# A nanobody against a DUF4325 domain-containing protein

The target was a DUF4325 domain-containing protein from Leptotrichiaceae.

Target sequence: MEINVKELIKTEFAIKAEKGEILHKELEKGIKKNEEIVLDFSGIEASTTRFFNVSIGKLYGEFSEETIDNIKINNANEVVANQIEVSKNGSKIFYSSK

Starting nanobody, numbered sequentially along the chain: QVQLQESGGGLVQPGGSLRLSCAASGSISPADLTGWYRQVPGKERELVATISKNGITHFADSARGRFTISRGNAKNTVYLQMNNLKPEDTAVYYCWSLDEYENEEITWGQGTQVTVSS

This is the structural model for those sequences.
Amino acid sequence: MEINVKELIKTEFAIKAEKGEILHKELEKGIKKNEEIVLDFSGIEASTTRFFNVSIGKLYGEFSEETIDNIKINNANEVVANQIEVSKNGSKIFYSSK
Amino acid sequence: QVQLQESGGGLVQPGGSLRLSCAASGSISPADLTGWYRQVPGKERELVATISKNGITHFADSARGRFTISRGNAKNTVYLQMNNLKPEDTAVYYCWSLDEYENEEITWGQGTQVTVSS
């Protein structure tokens, strides 16, 4: 399963929480079908850690770290890629303390 | 409310350089991102450069290697150094910032004209 994030959320700005929920639902669907997931960030120009906490980070409360960490990230610019890693690392800590 | 004011635009010959400045007014919370867009009239805007609050940068392919982006001492100012300018760099340049907590919208500056012509 390959998800083009810009096409899915219909904006180059991965900022709003509601857009993060749209991505989160697609990721849940793919994981529940046991599909290998590739996220393509082509054309995403700006994002926030908040967006990634909603879209990806919440998955750490639902599925194993191994499952989430097997999601492949392609074509994220240097700033976006850093924000994804910050969100994933923070979410792993948050959910492992439960 | 943050307001952004660009300066440093003007007319320059091909191969020349310009330094754009963007000053933010008011109390700036640490934005995750700030940077520059440009727009040629009648065309869609184009990302030029981004700098994060921790100094990670990104450049569009058209700018990579010719432009640099930096923050000023007071962290409320962002600079775009443009070298080896070409006619296709002619555009209105807008600075922008992203406020993670108050708005889920980008704040845009008013724009400064850059014209590269012989």
């Amino acid at each position: 399963m390959e998800i083009n994030v810009k096409e899915l959320i219909k904006t180059e700005f991965a900022i709003k929480a509601e857009k993060g929920e749209i991505l989160h639902k697609e990721l849940e669907k793919g994981i529940k079908k046991n599909e290998e997931i590739v996220l393509d960030f082509s054309g995403i120009e700006a994002s926030t850690t908040r967006f990634f906490n909603v879209s990806i980070g919440k998955l750490y409360g639902e599925f194993s770290e191994e499952t989430i960490d097997n999601i492949k990230i392609n074509n994220a610019n240097e700033v976006v890629a850093n924000q994804i890693e910050v969100s994933k690392n923070g979410s792993k800590i948050f959910y492992s303390s439960k | 409310q943050v307001q952004l004011q660009e300066s440093g635009g003007g007319l320059v010959q091909p191969g020349g350089s310009l330094r754009l400045s963007c000053a933010a007014s008011g109390s700036i919370s640490p934005a995750d991102l700030t940077g520059w867009y440009r727009q040629v009239p009648g065309k869609e805007r184009e990302l030029v450069a981004t700098i994060s609050k921790n100094g990670i940068t990104h450049f569009a392919d058209s700018a990579r290697g010719r432009f640099t982006i930096s923050r000023g001492n007071a962290k409320n100012t962002v600079y775009l150094q443009m070298n080896n300018l070409k006619p296709e760099d002619t555009a209105v340049y807008y600075c922008w910032s992203l406020d993670e907590y108050e708005n889920e919208e980008i704040t845009w500056g008013q724009g400064t004209q850059v014209t590269v012509s012989s």

All structures and binding effects described here were predicted by computer rather than measured at the bench.

## CDR2 and the target's N77–N82 stretch

The thing to know about H58Y, L98V and N103D is that together they left predicted binding about where it was, so the starting design remained the incumbent. Y58 gave up the histidine's hydrogen bond to target E78 but lay against target N77 and V79. The shorter V98 kept target I15 and lost T48, while position 103 made no lasting contact either way.

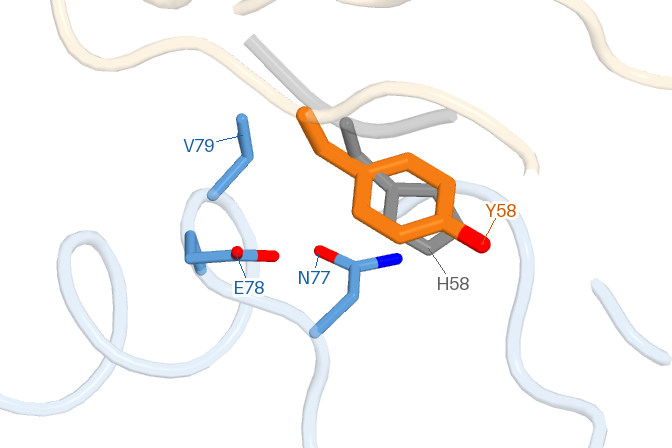
H58Y beside target N77, E78 and V79, with the old side chain gray, the new one orange and target residues blue. These views use one predicted model apiece and draw its polar contacts as dashes; the discussion ignores those that don't recur across predictions.

Carrying S52N and H58Y, the binder was predicted to bind like the incumbent, which stayed. Serine had only grazed target V79, whereas the longer N52 hydrogen-bonded to target N82. Y58 again lost the bond to target E78, so gain and loss may have cancelled.

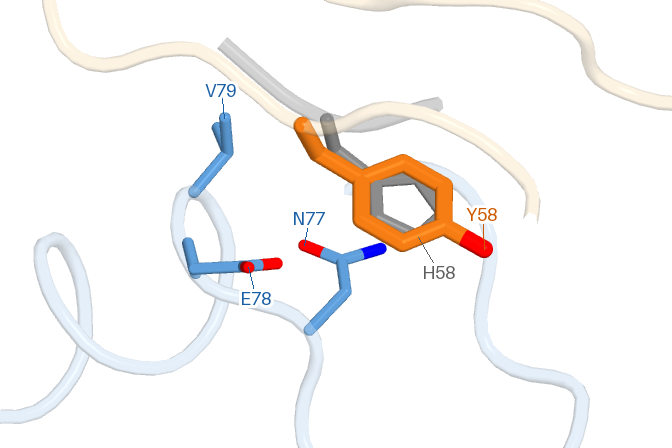
H58Y near target N77, E78 and V79.

The T50I, S52R, I56V mutant's predicted engagement faded, and it was dropped. I50 still rested on target V79, R52 reached target V79, N82 and Q83, and V56 lost target E78. With so much new contact, the interface offered no clear explanation for the decline.

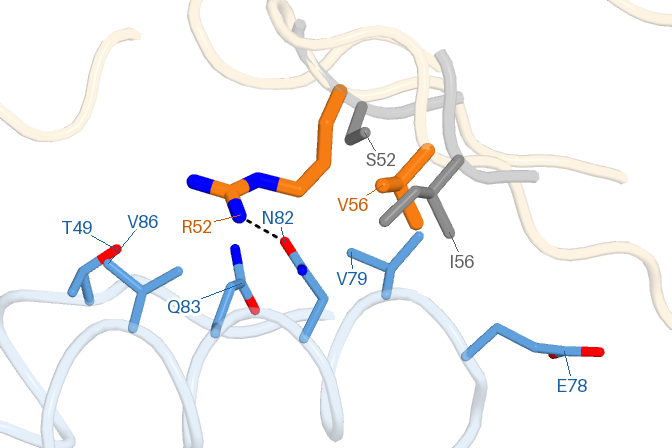
I56V and S52R among target E78, V79, N82 and Q83.

Following N54D and I56V, the binder was expected to hold about as strongly as before, and the incumbent stood. D54 lost a glancing contact with target N82. V56, a methyl group shorter than isoleucine, let go of target E78 but still covered V79 and N82, which apparently sufficed.

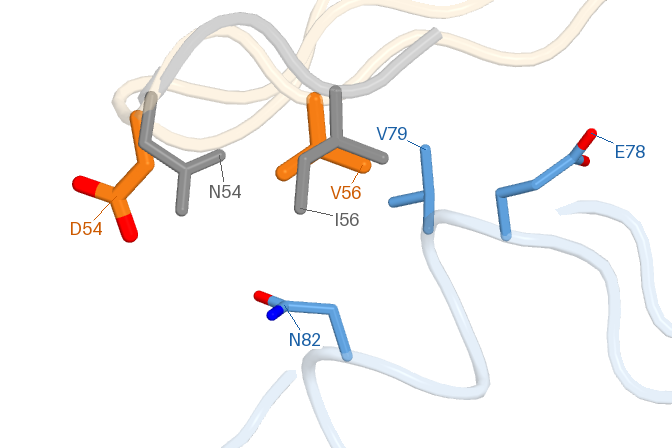
I56V and N54D beside target E78, V79 and N82.

## Across the three loops

Together, D32T, N54D and E105W greatly weakened the predicted interaction and were discarded. No reliable bound arrangement emerged, although D32 had made no stable contact and E105 had only brushed target K16. Since N54D had just been tolerated, suspicion fell on the other changes, perhaps the bulky tryptophan replacing an acid near a lysine.

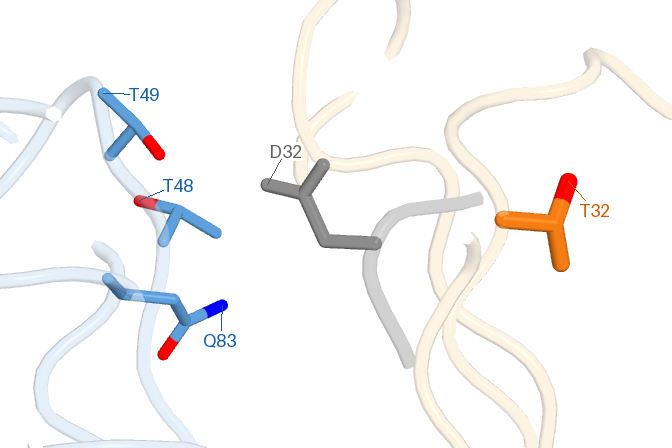
D32T, superposed on the incumbent's pose, near target T48, T49 and Q83.

With T57I, E100Y, E104T and I106F, predicted binding was far worse than the incumbent's, and the mutant was set aside without a trustworthy pose. T57 and E100 had been marginal, but E104 had bonded to target R50 and the A17 backbone, and I106 had sat against target F13 and I15. Removing acids near a basic patch while enlarging a packed side chain plausibly cost too much.

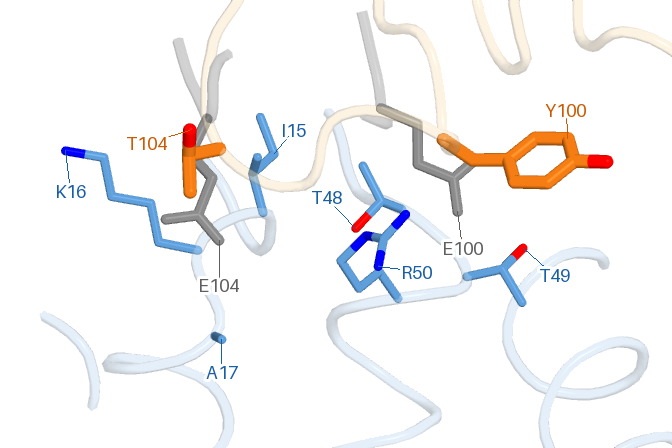
E100Y and E104T near target K16, A17, T49 and R50.

The D32N, I56W, L98D mutant's computed engagement fell sharply, leaving no dependable pose and the incumbent in place. Tryptophan may have been too large for the site I56 filled against target E78, V79 and N82. Aspartate also put a charge where L98 had met target I15 and T48. Either could have been responsible.

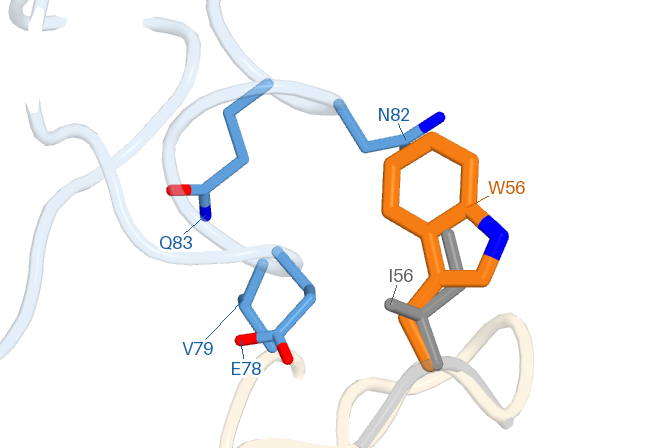
I56W, superposed on the incumbent's pose, against target E78, V79 and N82.

Following T50A, S52V and T57E, the binder was predicted to bind more weakly and was not kept. V52 gained contact with target V79, but A50 scarcely reached it, binder I56 slipped off it, and E57 stayed peripheral. Thinner coverage of that hydrophobic side chain was a possible cause, as was an added acid near target E78.

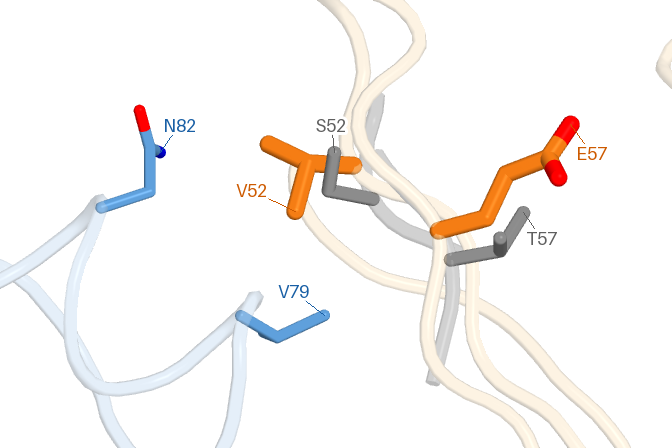
S52V and T57E beside target V79 and N82.

The combination of D32K, L33D, S52N and I106Y severely weakened the modelled interaction and was rejected. It could not be placed on the target with confidence. S52N had been tolerated earlier, so likelier causes were the charge replacing L33 against target V79, the larger ring beside target F13 and I15, or the charge reversal at binder position 32.

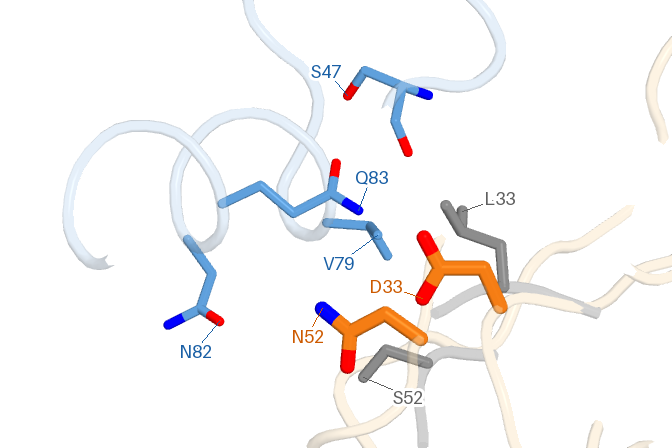
L33D and S52N, superposed on the incumbent's pose, near target V79, N82 and Q83.

Carrying S52R and I106L, the binder was predicted to bind far worse than the incumbent, which again survived. The pose became uncertain. An earlier mutant with R52 had stayed docked, hinting that even leucine's different branching was awkward against target F13 and I15, though that change was never tested alone.

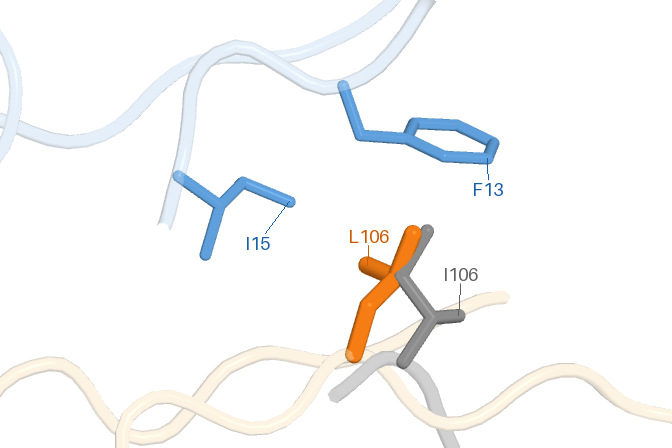
I106L beside target F13 and I15.

## Target V86 and the T48–R50 segment

The N54R, I56V, H58Y mutant's predicted engagement intensified, and it became the incumbent. Where N54 had skimmed target N82, the long arginine lay against target V86, farther along the helix. V56 held target E78, V79 and N82, and Y58 kept N77 without the bond to E78. Those two changes had appeared in neutral mutants, making R54 the likeliest contributor, although it was not isolated.

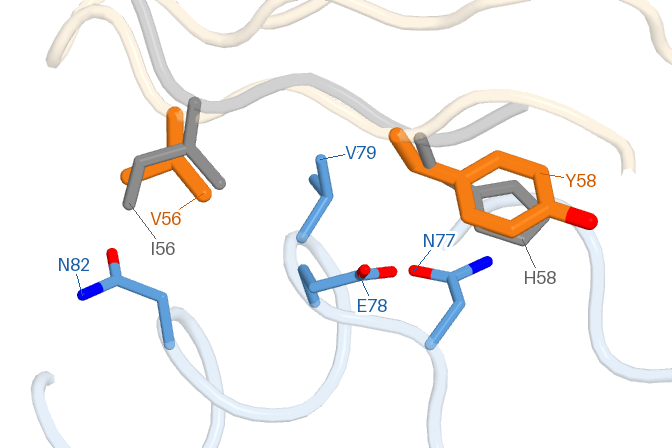
I56V and H58Y against target N77, E78, V79 and N82.

Following T57I, W96Y, E100V and E104L, predicted binding was much weaker, and the incumbent was retained. The binder docked differently: Y96 lacked tryptophan's contact with target A46, I57 made no lasting contact, V100 met target F94, and L104 merely grazed target R50. In the incumbent, E100 and E104 had hydrogen-bonded to the target backbone at T49, R50 and A17. Hydrocarbon side chains cannot do that, which may explain the shift.

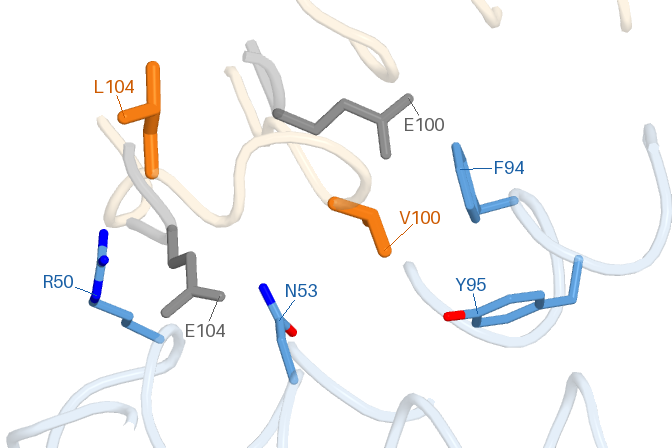
E100V and E104L, with both binders superposed, near target R50, N53, F94 and Y95.

Taken together, L98F, E100L and I106R drastically weakened the predicted interaction and went no further. No credible pose remained. Leucine removed E100's side-chain hydrogen bonding, while a bulky ring and a positive charge replaced the aliphatic residues flanking target I15. Their separate effects could not be distinguished.

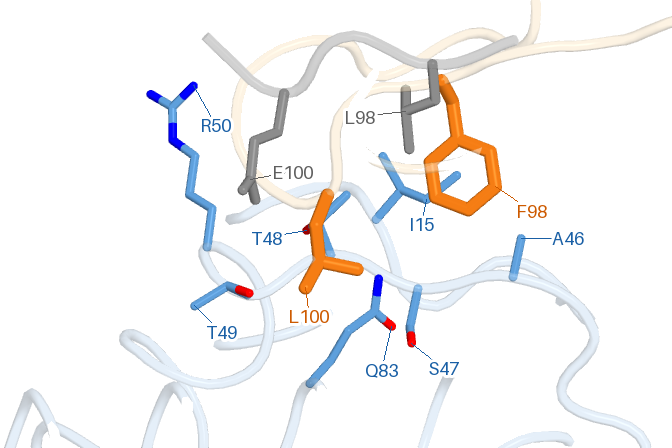
E100L and L98F, superposed on the incumbent's pose, near target I15, T48, T49 and R50.

Carrying D32S, L98V and N103D, the binder was predicted to bind better and took over as incumbent. S32, like the aspartate, made no stable contact. V98 kept both target I15 and T48, and D103 edged toward target I15 and R50. Binder E100 rearranged, leaving target T48, engaging Q83 and pairing backbone to backbone with R50. L98V and N103D had been in a neutral mutant before, so D32S or the altered CDR2 may have made the difference.

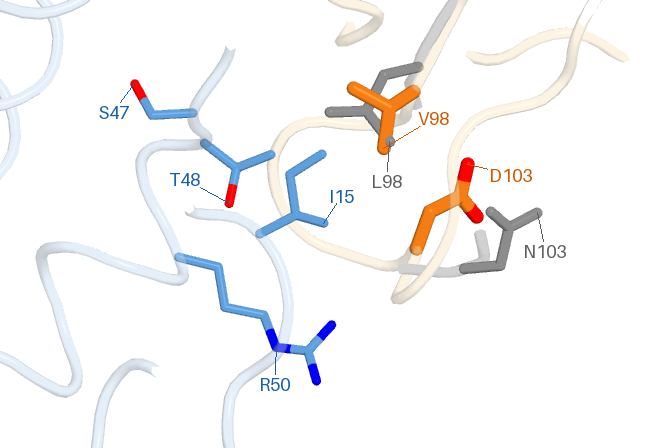
L98V and N103D near target I15, T48 and R50.

## Target Q83 and the F13–A17 patch

The L33T, K53S mutant's computed engagement strengthened, making it the incumbent. L33 had by then only brushed target A46, S47, V79 and Q83, whereas threonine's hydroxyl could hydrogen-bond to Q83, and that bond appeared. Position 53 made no lasting contact in either form. The new bond was therefore the natural explanation, though removing the lysine may also have mattered.

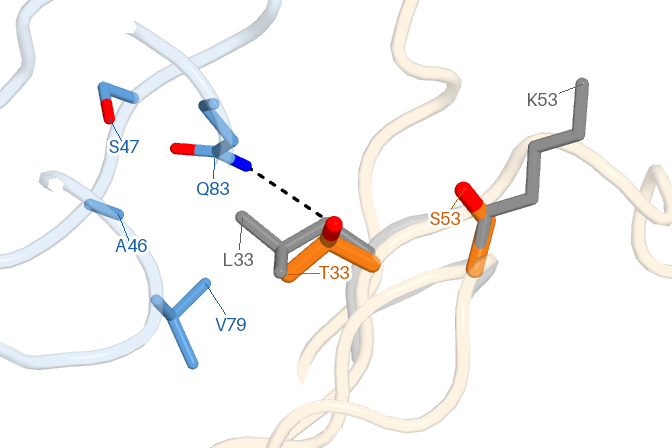
L33T and K53S, with target A46, S47, V79 and Q83.

Following T50M, Y101K and D103E, the binder was expected to bind more weakly, and the changes were dropped. M50 still met target V79, but K101 lost tyrosine's packing on target T49 and brought a like charge near target R50. E103 drifted out of contact, and binder E100 lost hydrogen bonds to target T49. The damage seemed to lie in CDR3.

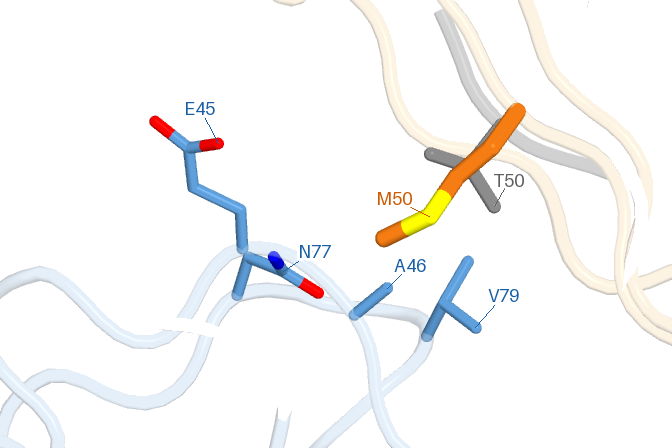
T50M near target E45, A46, N77 and V79.

As a set, T34M, S53G, E102A and E105D left the predicted interaction essentially alone, and the incumbent stayed. Positions 34 and 53 remained off the interface, while A102 and D105 just reached target R50 and K16, respectively. Binder E104 lost its hold on target K16, A17 and R50, but binder D103 picked up A17 and R50. One acid apparently stood in for the other.

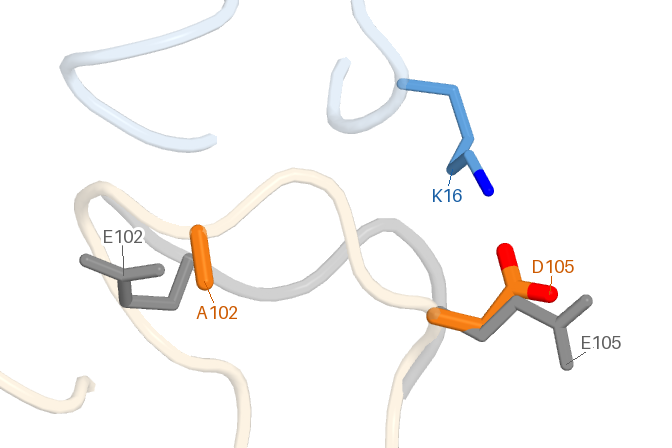
E105D and E102A, with target K16.

Carrying T34Y, S52N, E102A and I106P, the binder was predicted to bind better than the incumbent and replaced it. N52 met target V79 and hydrogen-bonded to N82, Y34 made no lasting contact, and A102 stayed marginal. P106 kept target I15 but released F13, while binder W96 gained both, suggesting that the compact proline made room for it. Binder D103 also formed a salt bridge with target K16. Some contacts were lost, including binder T50's with target V79, and no single change could be credited.

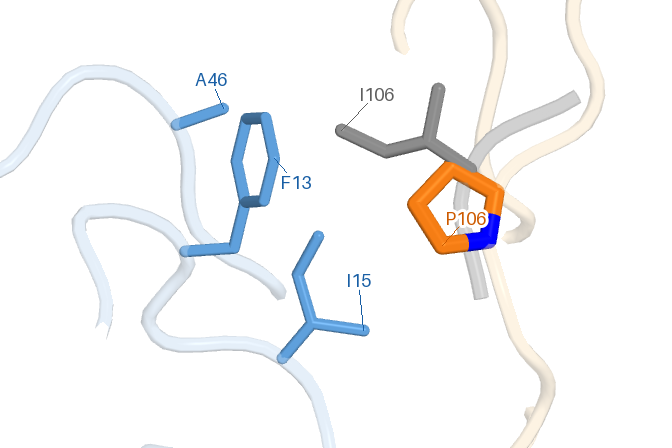
I106P beside target F13, I15 and A46.

## What this target wants

That mutant was the best design overall, with a confidently modelled interface and predicted binding far better than the start's. It carried D32S, L33T, T34Y, S52N, K53S, N54R, I56V, H58Y, L98V, E102A, N103D and I106P.

Final sequence: QVQLQESGGGLVQPGGSLRLSCAASGSISPASTYGWYRQVPGKERELVATINSRGVTYFADSARGRFTISRGNAKNTVYLQMNNLKPEDTAVYYCWSVDEYADEEPTWGQGTQVTVSS

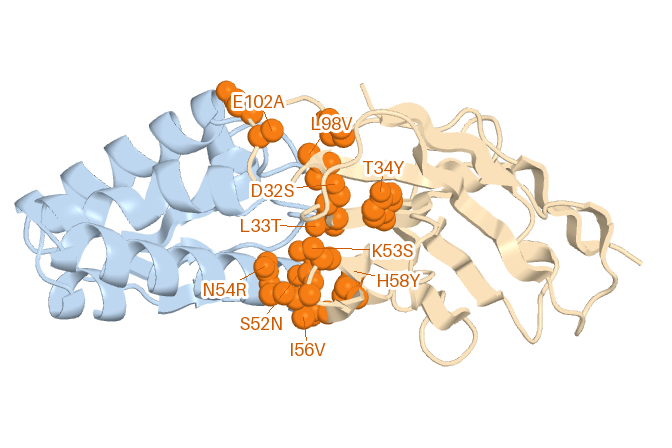
The final complex, with the target pale blue, the binder pale orange and side chains that differ from the start as orange spheres.

The predictions favored close-fitting hydrophobic cover for target F13 and I15, supplied by binder W96, V98, P106 and W108. Binder Y37 also met target F13 and hydrogen-bonded to E45, against which binder L47 rested. Along the target's N77–V86 stretch, they favored a modest aliphatic residue at binder position 56, a ring at 58, a long arginine at 54, and small polar residues at 52 and 33 to hydrogen-bond to target N82 and Q83.

Near target K16 and R50, they favored an acidic CDR3, with D103 pairing with the lysine, E100 meeting the target backbone at T49 and R50, and Y101 lying on T49. Binder E102 appeared dispensable.

The predictions disfavored mutants that replaced E100 or E104 with uncharged residues, put lysine at 101, introduced charge at 33, 98 or 106, or placed large rings at 56, 98, 105 or 106. Even leucine at 106 was suspect. All of these changes came in combinations, so each is a caution rather than an individually established effect.